The target is a RING-type E3 ubiquitin transferase from Boreoeutheria. Its site consists of β-strands and adjoining loops, with an accessible strand edge and hydrophobic side chains bordered by charged ones.

Target sequence: MGFTHWPHVMPMEPGGCIDFQTESSTRHCLVTYRPDKNHSTLRSVLMEMSYKLDDAGEPICSCHSVQTFRGGPTCKLLTKSAIFQNPENDGSILVCTGDEVSNSALLWDAGSGSLLQELQANQPVLDICPFQVNHNSYLATLTEKMVHIHSFTVTCQGCL

Starting 88-residue minibinder: MDPADLRAAFAADGDDGDVAVSILLEAFSEAPEVLERIGENKDRRRPPRRKKKKPVKFVRTSNPDEIVFELDDETAELFRELLRERRR

The two are predicted to dock like this:
């Protein structure tokens, strides 16, 4: 199920989708919707894609919402969220969202919706990017003047 | 690569430091053509690499699992332009 199916099954919102990130190994995606007249904050919605055959053998693609992650109110910053496999726990998914109220990036366990860690940036977070170097996983956050790079090997403490 | 090795790569003089900055630019970029545009701007105004000038400056932190650095004004403007292009 590639990119071409998502436009047809993704719920439409008046403000539109500003970000679309996929985690293909588990058939999840993270859709971020722009604030609009009905929603004053960014909403990053975790969705799971289902693929099955109907009684006639025709393929049916659908998605349904699993979790919703809200940042603080924003009128100016359309911060990208990130979705990626938990490098320390195979099979689980992490979500990282910006929060303008605390000037931080919030790291969530996608399945439970639990907040695992607040990654303080001291300035509004503009972008969030997971990356790997030589099998080590990192998370970078970008603010106006600063880059913070965090290692994942110390984040499991929040799994209580 | 652990955080100490990554910090050493970003602190390296000359070409190794430029590679580390390029990794960050690529990580935050969604489009290869935008990344090429950033390189063109840097080449237009970029000082000679042999002068060992670092485009970023490490910020002291008490957290050993975190690397923090400050972007110079030119690099910060490049990232802001990237974000404007993606908001369209």
């Amino acid at each position: 199920m590639g990119f071409t199916h998502w436009p047809h099954v993704m719920p439409m919102e008046p403000g539109g989708c500003i970000d679309f990130q996929t985690e293909s190994s588990t058939r999840h995606c993270l859709v971020t919707y722009r604030p609009d007249k009905n929603h004053s904050t960014l909403r990053s919605v975790l969705m799971e894609m289902s693929y099955k055959l109907d009684d006639a053998g025709e393929p049916i693609c659908s998605c349904h919402s699993v979790q919703t992650f809200r940042g603080g109110p924003t009128c100016k910053l359309l911060t990208k969220s990130a979705i990626f496999q938990n490098p320390e726990n195979d099979g689980s998914i992490l979500v990282c969202t910006g929060d303008e109220v605390s000037n931080s990036a919030l790291l969530w366990d996608a399945g439970s919706g639990s907040l695992l860690q607040e990654l303080q940036a001291n300035q509004p977070v503009l972008d969030i990017c997971p990356f790997q170097v030589n099998h080590n996983s990192y998370l970078a956050t970008l603010t106006e003047k600063m880059v913070h790079i965090h290692s994942f090997t110390v984040t499991c403490q929040g799994c209580l | 690569m652990d955080p100490a090795d990554l910090r050493a790569a970003f602190a390296a003089d000359g070409d190794d430091g430029d590679v580390a900055v390029s990794i960050l630019l690529e990580a935050f970029s969604e489009a290869p053509e935008v990344l090429e545009r950033i390189g063109e701007n840097k080449d237009r105004r970029r000082p000679p690499r042999r002068k060992k000038k670092k485009p970023v400056k490490f910020v002291r932190t008490s957290n050993p699992d975190e690397i923090v650095f400050e972007l110079d004004d030119e690099t910060a403007e490049l990232f802001r332009e990237l974000l404007r292009e993606r908001r369209r």

Initially, the binder's second strand and the preceding loop pair with the target backbone from Lys145 to Ser151. Binder helices 2 and 4 lie over target Asp127, Cys129 and Leu142, and the binder's N-terminus meets target Tyr138. All structures are computed, and every binding outcome is a prediction from a modeled interface rather than a measurement. Each variant carries substitutions in the binder and is compared with its parent, the best design so far.

## Variant 1

Changing methionine 1 to serine, phenylalanine 28 to methionine, glutamate 66 to tryptophan and glutamate 70 to serine reduces predicted binding. The variant cannot be placed reliably, so its contacts are unknown. In the parent, binder Phe28 covers a broad target patch including Cys129, Ala140 and Leu142. Losing that ring may matter, but no substitution is tested alone.

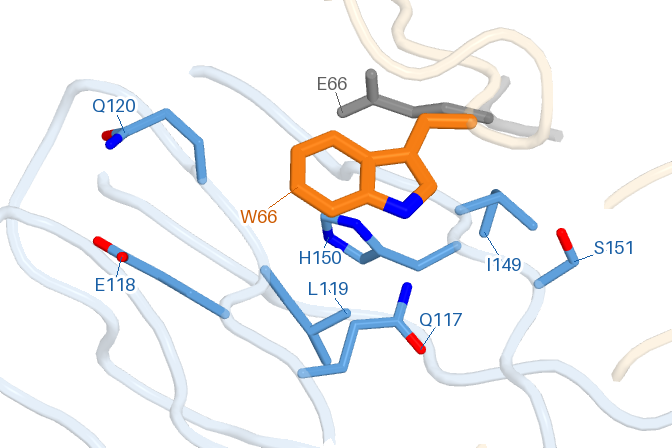
Glutamate 66 to tryptophan near target Gln120 and His150, with the old side chain gray, the new one orange and target residues blue. In every panel, a dashed line is a polar contact in that particular model; a bond that most other predictions lack is treated as absent in the text.

## Variant 2

Predicted binding is greatly improved by aspartate 65 to asparagine, phenylalanine 69 to leucine, leucine 83 to phenylalanine and arginine 86 to lysine. The binder shifts on the site. In helix 4, where Leu83 met target Leu126, Asp127 and Leu142, Phe83 spans Asp127, Ile128, Cys129, Ala140 and Leu142, suggesting that a broad ring fits this surface better.

Binder Lys86 rests on target Cys129, giving up the arginine's salt bridge to Asp127 but also its potentially repulsive approach to Lys80. Binder Leu69 keeps target Val147 and loses Ile149, while binder Asn65 adds a hydrogen bond to target Ser151. All four substitutions are carried forward.

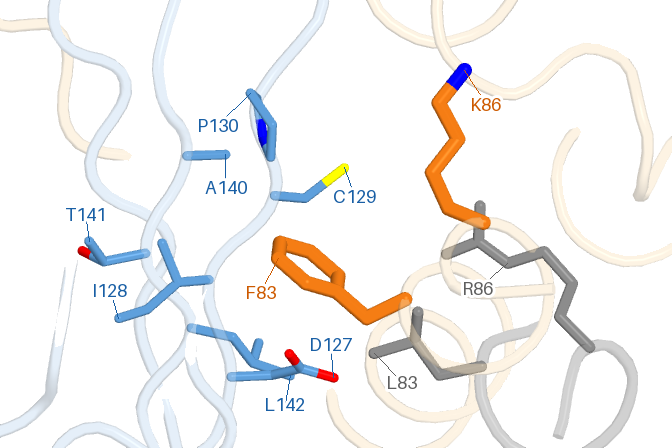
Leucine 83 to phenylalanine and arginine 86 to lysine near target Asp127, Cys129 and Leu142, with the old binder superposed on the new pose.

## Variant 3

Together, aspartate 2 to lysine, leucine 69 to phenylalanine, glutamate 70 to aspartate and phenylalanine 83 to isoleucine are predicted to destabilize the complex severely. No dependable bound structure emerges. A short, β-branched isoleucine probably cannot cover the surface that binder Phe83 occupies, although the other changes may contribute.

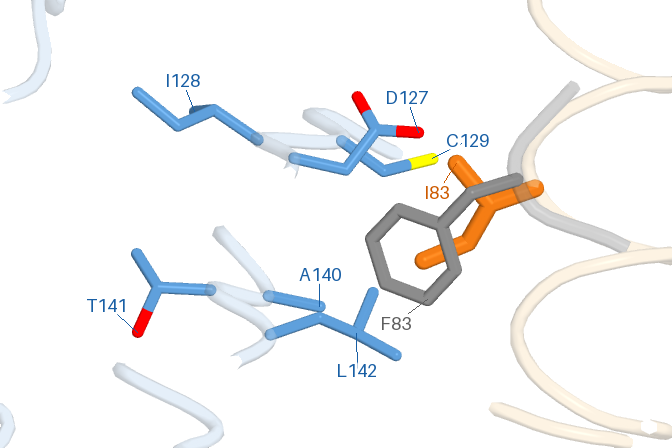
Phenylalanine 83 to isoleucine beside target Asp127, Cys129 and Leu142.

## Variant 4

Aspartate 2 to glutamate, glutamate 26 to aspartate, alanine 27 to isoleucine and glutamate 66 to methionine leave predicted binding essentially unchanged. In helix 2, Ile27 extends the alanine's contact with target Phe131 to Val133. On the binder strand, Met66 trades a hydrogen bond to target His148 for packing against it. Gains and losses may cancel, and the parent is retained.

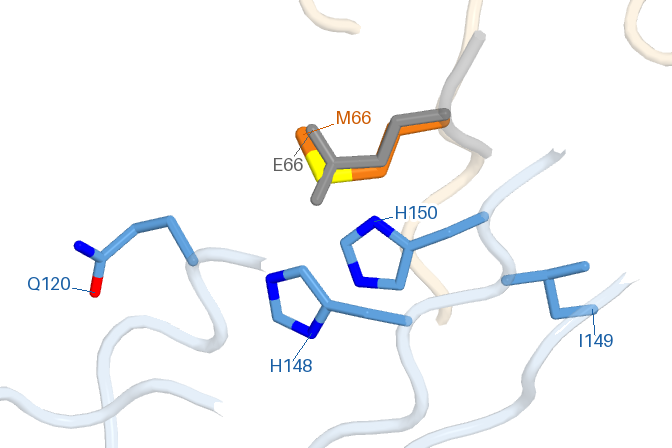
Glutamate 66 to methionine beside target His148 and His150.

## Variant 5

A large loss of affinity is expected from proline 64 to alanine, asparagine 65 to glutamate, arginine 80 to glutamine and phenylalanine 83 to leucine. The modeled placement is too uncertain to assign contacts. Binder Arg80 and Phe83 both touch target Leu142 in the parent, so shrinking both may loosen helix 4.

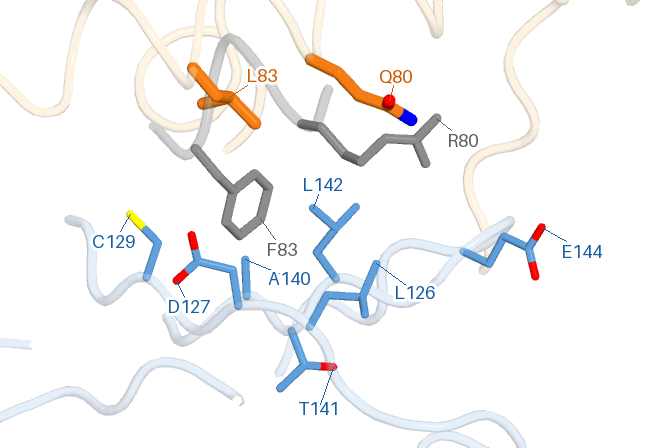
Phenylalanine 83 to leucine and arginine 80 to glutamine near target Leu142 and Glu144, with the variant superposed on the parent's pose.

## Variant 6

With glutamate 26 to aspartate, phenylalanine 28 to tyrosine and aspartate 73 to isoleucine, predicted binding is sharply reduced. Binder residue 28 loses target Cys129, its neighbor Ala27 loses target Phe131, and residue 73 no longer forms a salt bridge to target Lys145. Since Asp26 is tolerated in variant 4, the added hydroxyl or the isoleucine seems the likelier cause.

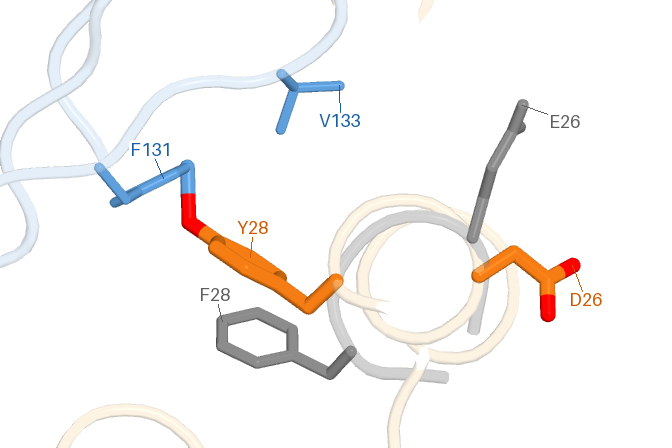
Glutamate 26 to aspartate and phenylalanine 28 to tyrosine with target Phe131 and Val133, the old binder overlaid on the new pose.

## Variant 7

This variant combines isoleucine 23 to valine, phenylalanine 28 to histidine, glutamate 70 to leucine and leucine 71 to glutamine, and is expected to reduce affinity greatly. It has no trustworthy docked arrangement. In the parent, binder Phe28 lies against target Cys129 and binder Leu71 against target Lys145. Polar replacements could disturb these contacts or the binder's own fold.

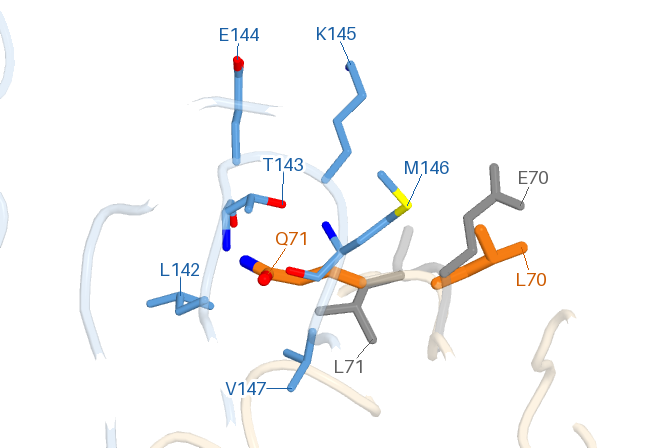
Leucine 71 to glutamine and glutamate 70 to leucine along target Lys145, Met146 and Val147.

## Variant 8

Glutamate 66 to tryptophan, phenylalanine 83 to lysine and arginine 87 to tyrosine are predicted to destabilize the complex. In a shifted pose, binder Lys83 forms a salt bridge to target Asp127 but leaves Cys129, Ala140 and Leu142. Binder Tyr87 loses the arginine's salt bridges to target Asp19 and Asp127, and binder Trp66 lacks the hydrogen bond to target His148. The new ion pair apparently cannot offset these losses.

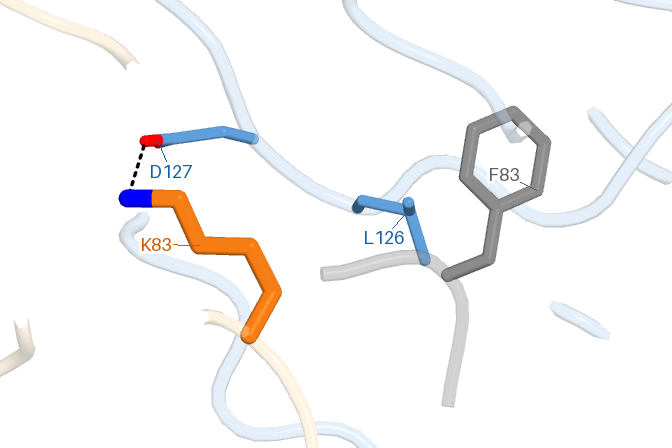
Phenylalanine 83 to lysine near target Leu126 and Asp127, with the old binder superposed on the new pose.

## Variant 9

Predicted binding is about the same after changing leucine 6 to alanine and isoleucine 67 to valine. In helix 1, Ala6 no longer reaches target Tyr138, suggesting that this contact contributes little. Binder Val67 preserves the main-chain hydrogen bond to target Ile149, as expected of a similar, strand-favoring residue. Neither substitution is kept.

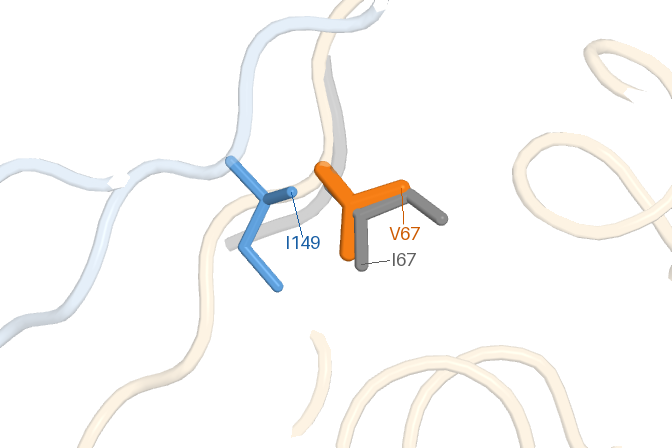
Isoleucine 67 to valine opposite target Ile149.

## Variant 10

Leucine 6 to phenylalanine, glutamate 26 to glutamine, asparagine 63 to serine and arginine 80 to histidine have no clear effect on expected affinity. Binder Phe6 meets target Tyr138 as leucine does. Binder His80 retains target Leu142 and Glu144 and adds a hydrogen bond to the Thr143 backbone, while binder Asn65 loses one to target Ser151. The exchange seems even, and the parent stands.

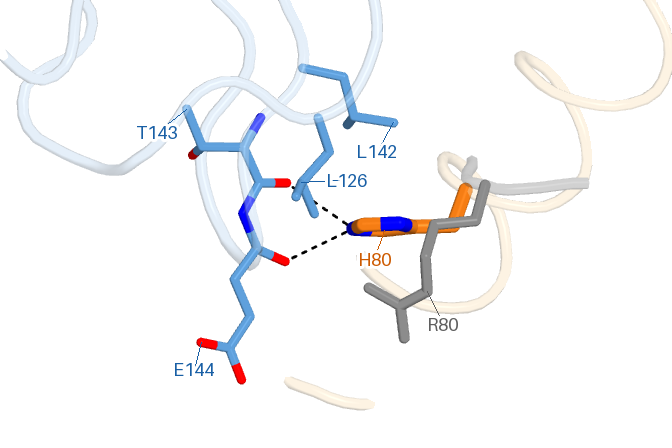
Arginine 80 to histidine beside target Leu142, Thr143 and Glu144.

## Variant 11

Substituting methionine 1 to phenylalanine, glutamate 66 to aspartate, leucine 69 to valine and lysine 86 to valine strongly reduces predicted binding. Binder Val69 keeps its backbone bond to target Val147 but loses the packing, and binder Val86 only grazes target Cys129. Binder Asp66 hydrogen-bonds to target His150 instead of His148. The shorter side chains may lack reach, outweighing a new contact between binder Phe1 and target Val133.

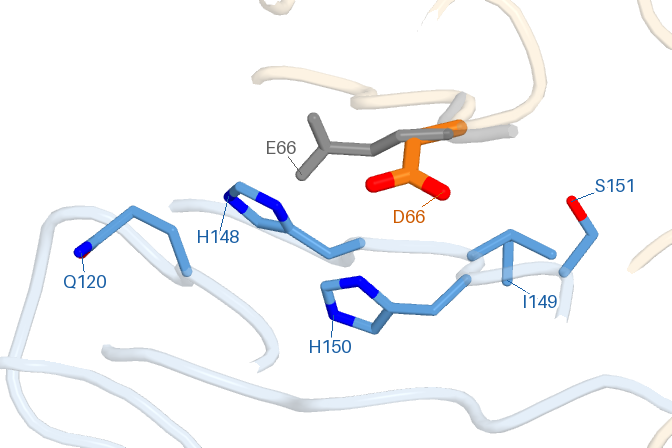
Glutamate 66 to aspartate near target His148 and His150.

## Variant 12

Proline 3 to methionine and isoleucine 23 to phenylalanine are expected to enhance affinity. In helix 2, Ile23 only brushes target Val133, whereas Phe23 sits among Phe131, Val133, Tyr138 and Ile149. In helix 1, Met3 reaches target His150 and Ser151, where proline has no lasting contact. Burying more nonpolar surface plausibly outweighs the loss of hydrogen bonds between binder Asn65 and target Ser151. This variant becomes the parent.

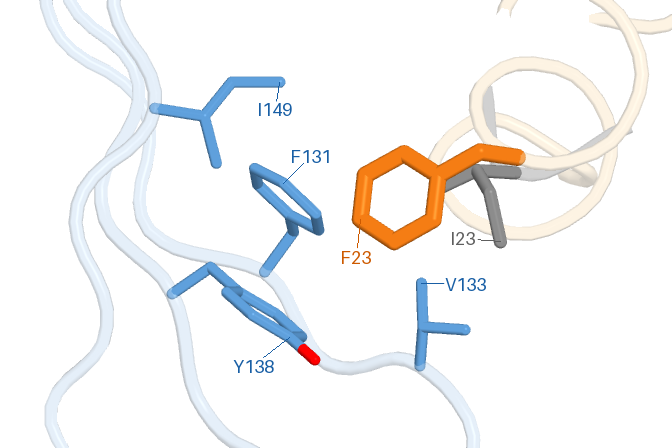
Isoleucine 23 to phenylalanine among target Phe131, Val133, Tyr138 and Ile149.

## Variant 13

With aspartate 73 to glutamate and arginine 87 to glutamine, predicted binding is effectively unchanged. Both helix 4 positions lose their salt bridges, to target Lys145 and to target Asp19 and Asp127, respectively. Binder Gln87 instead hydrogen-bonds to target Gln21, Asp127 and the Ile128 backbone, which may compensate. The parent is kept.

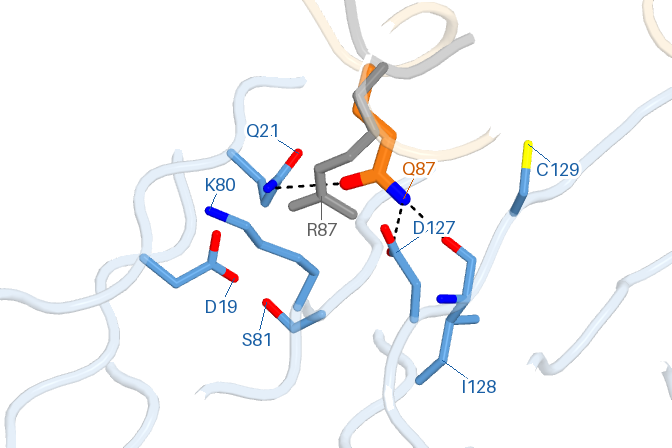
Arginine 87 to glutamine near target Asp19, Gln21 and Asp127.

## Variant 14

The combination of glutamate 66 to glutamine, aspartate 73 to proline and arginine 87 to lysine is predicted to stabilize the complex. Binder Lys87 loses target Asp19 but keeps the Asp127 salt bridge, packs against Ile128 and Cys129, and bonds to the Ser81 and Ile128 backbones. Its slender chain may suit this partly polar niche.

Binder Gln66 hydrogen-bonds to the backbone of target Gln120, a residue the glutamate scarcely reaches. Binder Pro73 makes no persistent contact, so the salt bridge to target Lys145 appears dispensable. All three substitutions are carried forward, with their separate contributions unresolved.

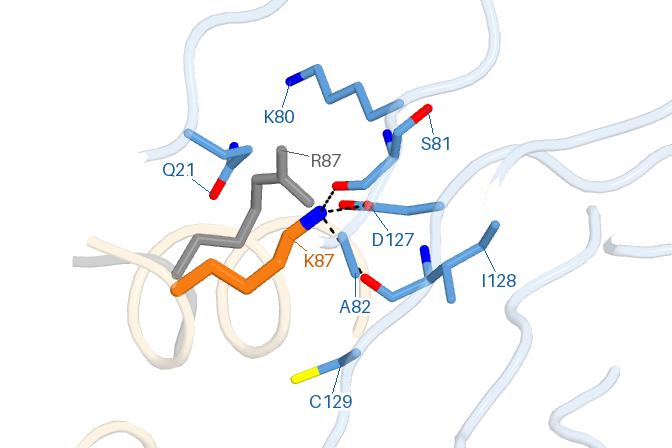
Arginine 87 to lysine beside target Ser81, Asp127, Ile128 and Cys129.

## Variant 15

Expected affinity falls steeply with phenylalanine 28 to tyrosine, asparagine 65 to glycine and lysine 87 to glutamine. Binder Gly65 loses the hydrogen bonds to target Ser151 and may loosen its loop. Binder Gln87 contacts target Asp127 without a salt bridge, although glutamine is tolerated in variant 13. Binder Tyr28 loses only a marginal contact with target Cys129, which alone would not explain the result.

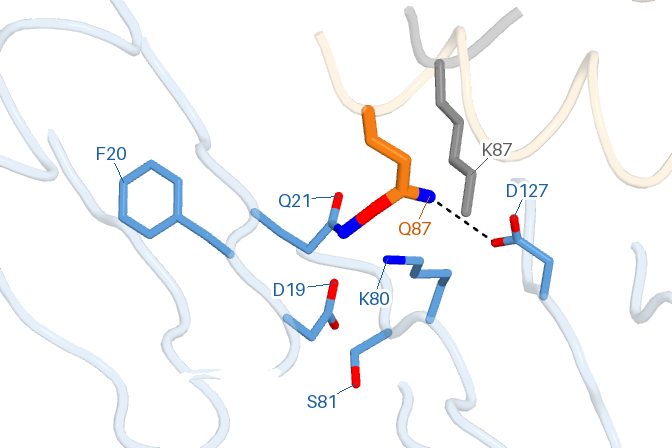
Lysine 87 to glutamine near target Gln21, Lys80 and Asp127, with the old binder superposed on the new pose.

## Variant 16

Leucine 24 to phenylalanine, proline 48 to glutamate and alanine 76 to valine leave predicted binding much as it is. Binder Phe24 settles against target Ile149 and binder Val76 against target Leu142 and Lys145, while loop residue 48 stays off the interface. Losses elsewhere, including binder Met3 against target Ile149, may offset the added packing. The substitutions are not adopted.

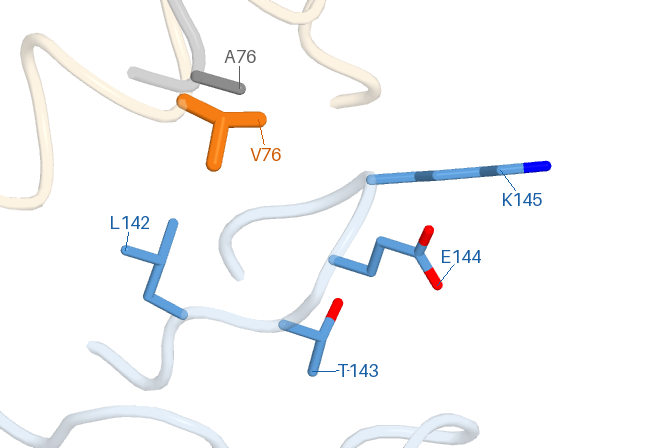
Alanine 76 to valine beside target Leu142 and Lys145.

## Resulting design

The best design overall is variant 14, which also carries the substitutions of variants 2 and 12. Its modeled interface is confident, and predicted binding is greatly improved over the start.

Final sequence: MDMADLRAAFAADGDDGDVAVSFLLEAFSEAPEVLERIGENKDRRRPPRRKKKKPVKFVRTSNPNQIVLELDPETAELFRELFREKKR

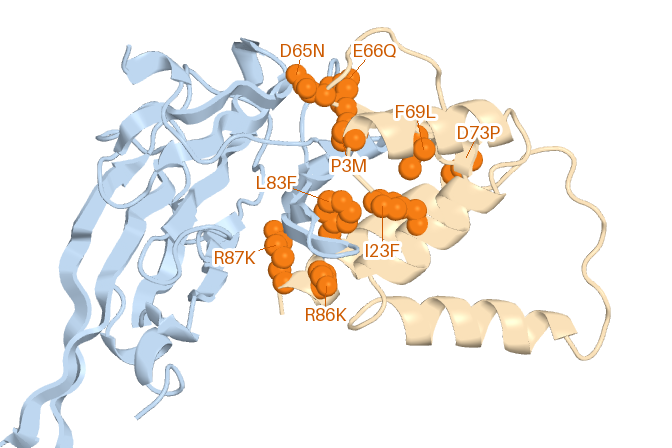
The final complex, with the target pale blue, the binder pale orange and side chains that differ from the start as orange spheres.

The predictions favor a binder that pairs its backbone at positions 65, 67, 69 and 71 with the target edge from Lys145 to Ser151 and covers two hydrophobic patches with aromatic rings. Binder Phe83 lies over target Cys129, Ala140 and Leu142, and binder Phe23 among target Phe131, Val133, Tyr138 and Ile149. In support, they favor a long nonpolar side chain at binder position 3, enough length at 86 to reach target Cys129, and a hydrogen-bond donor at 87, lysine in the best design, facing target Asp127.

Because substitutions always come in groups, these preferences remain inferences. The predictions argue against replacing binder Phe83 with an aliphatic or charged residue, and against shortening positions 66, 69 and 86 together. They also favor keeping binder Phe28: although it ends with little target contact, every variant placing methionine, histidine or tyrosine there has reduced predicted binding.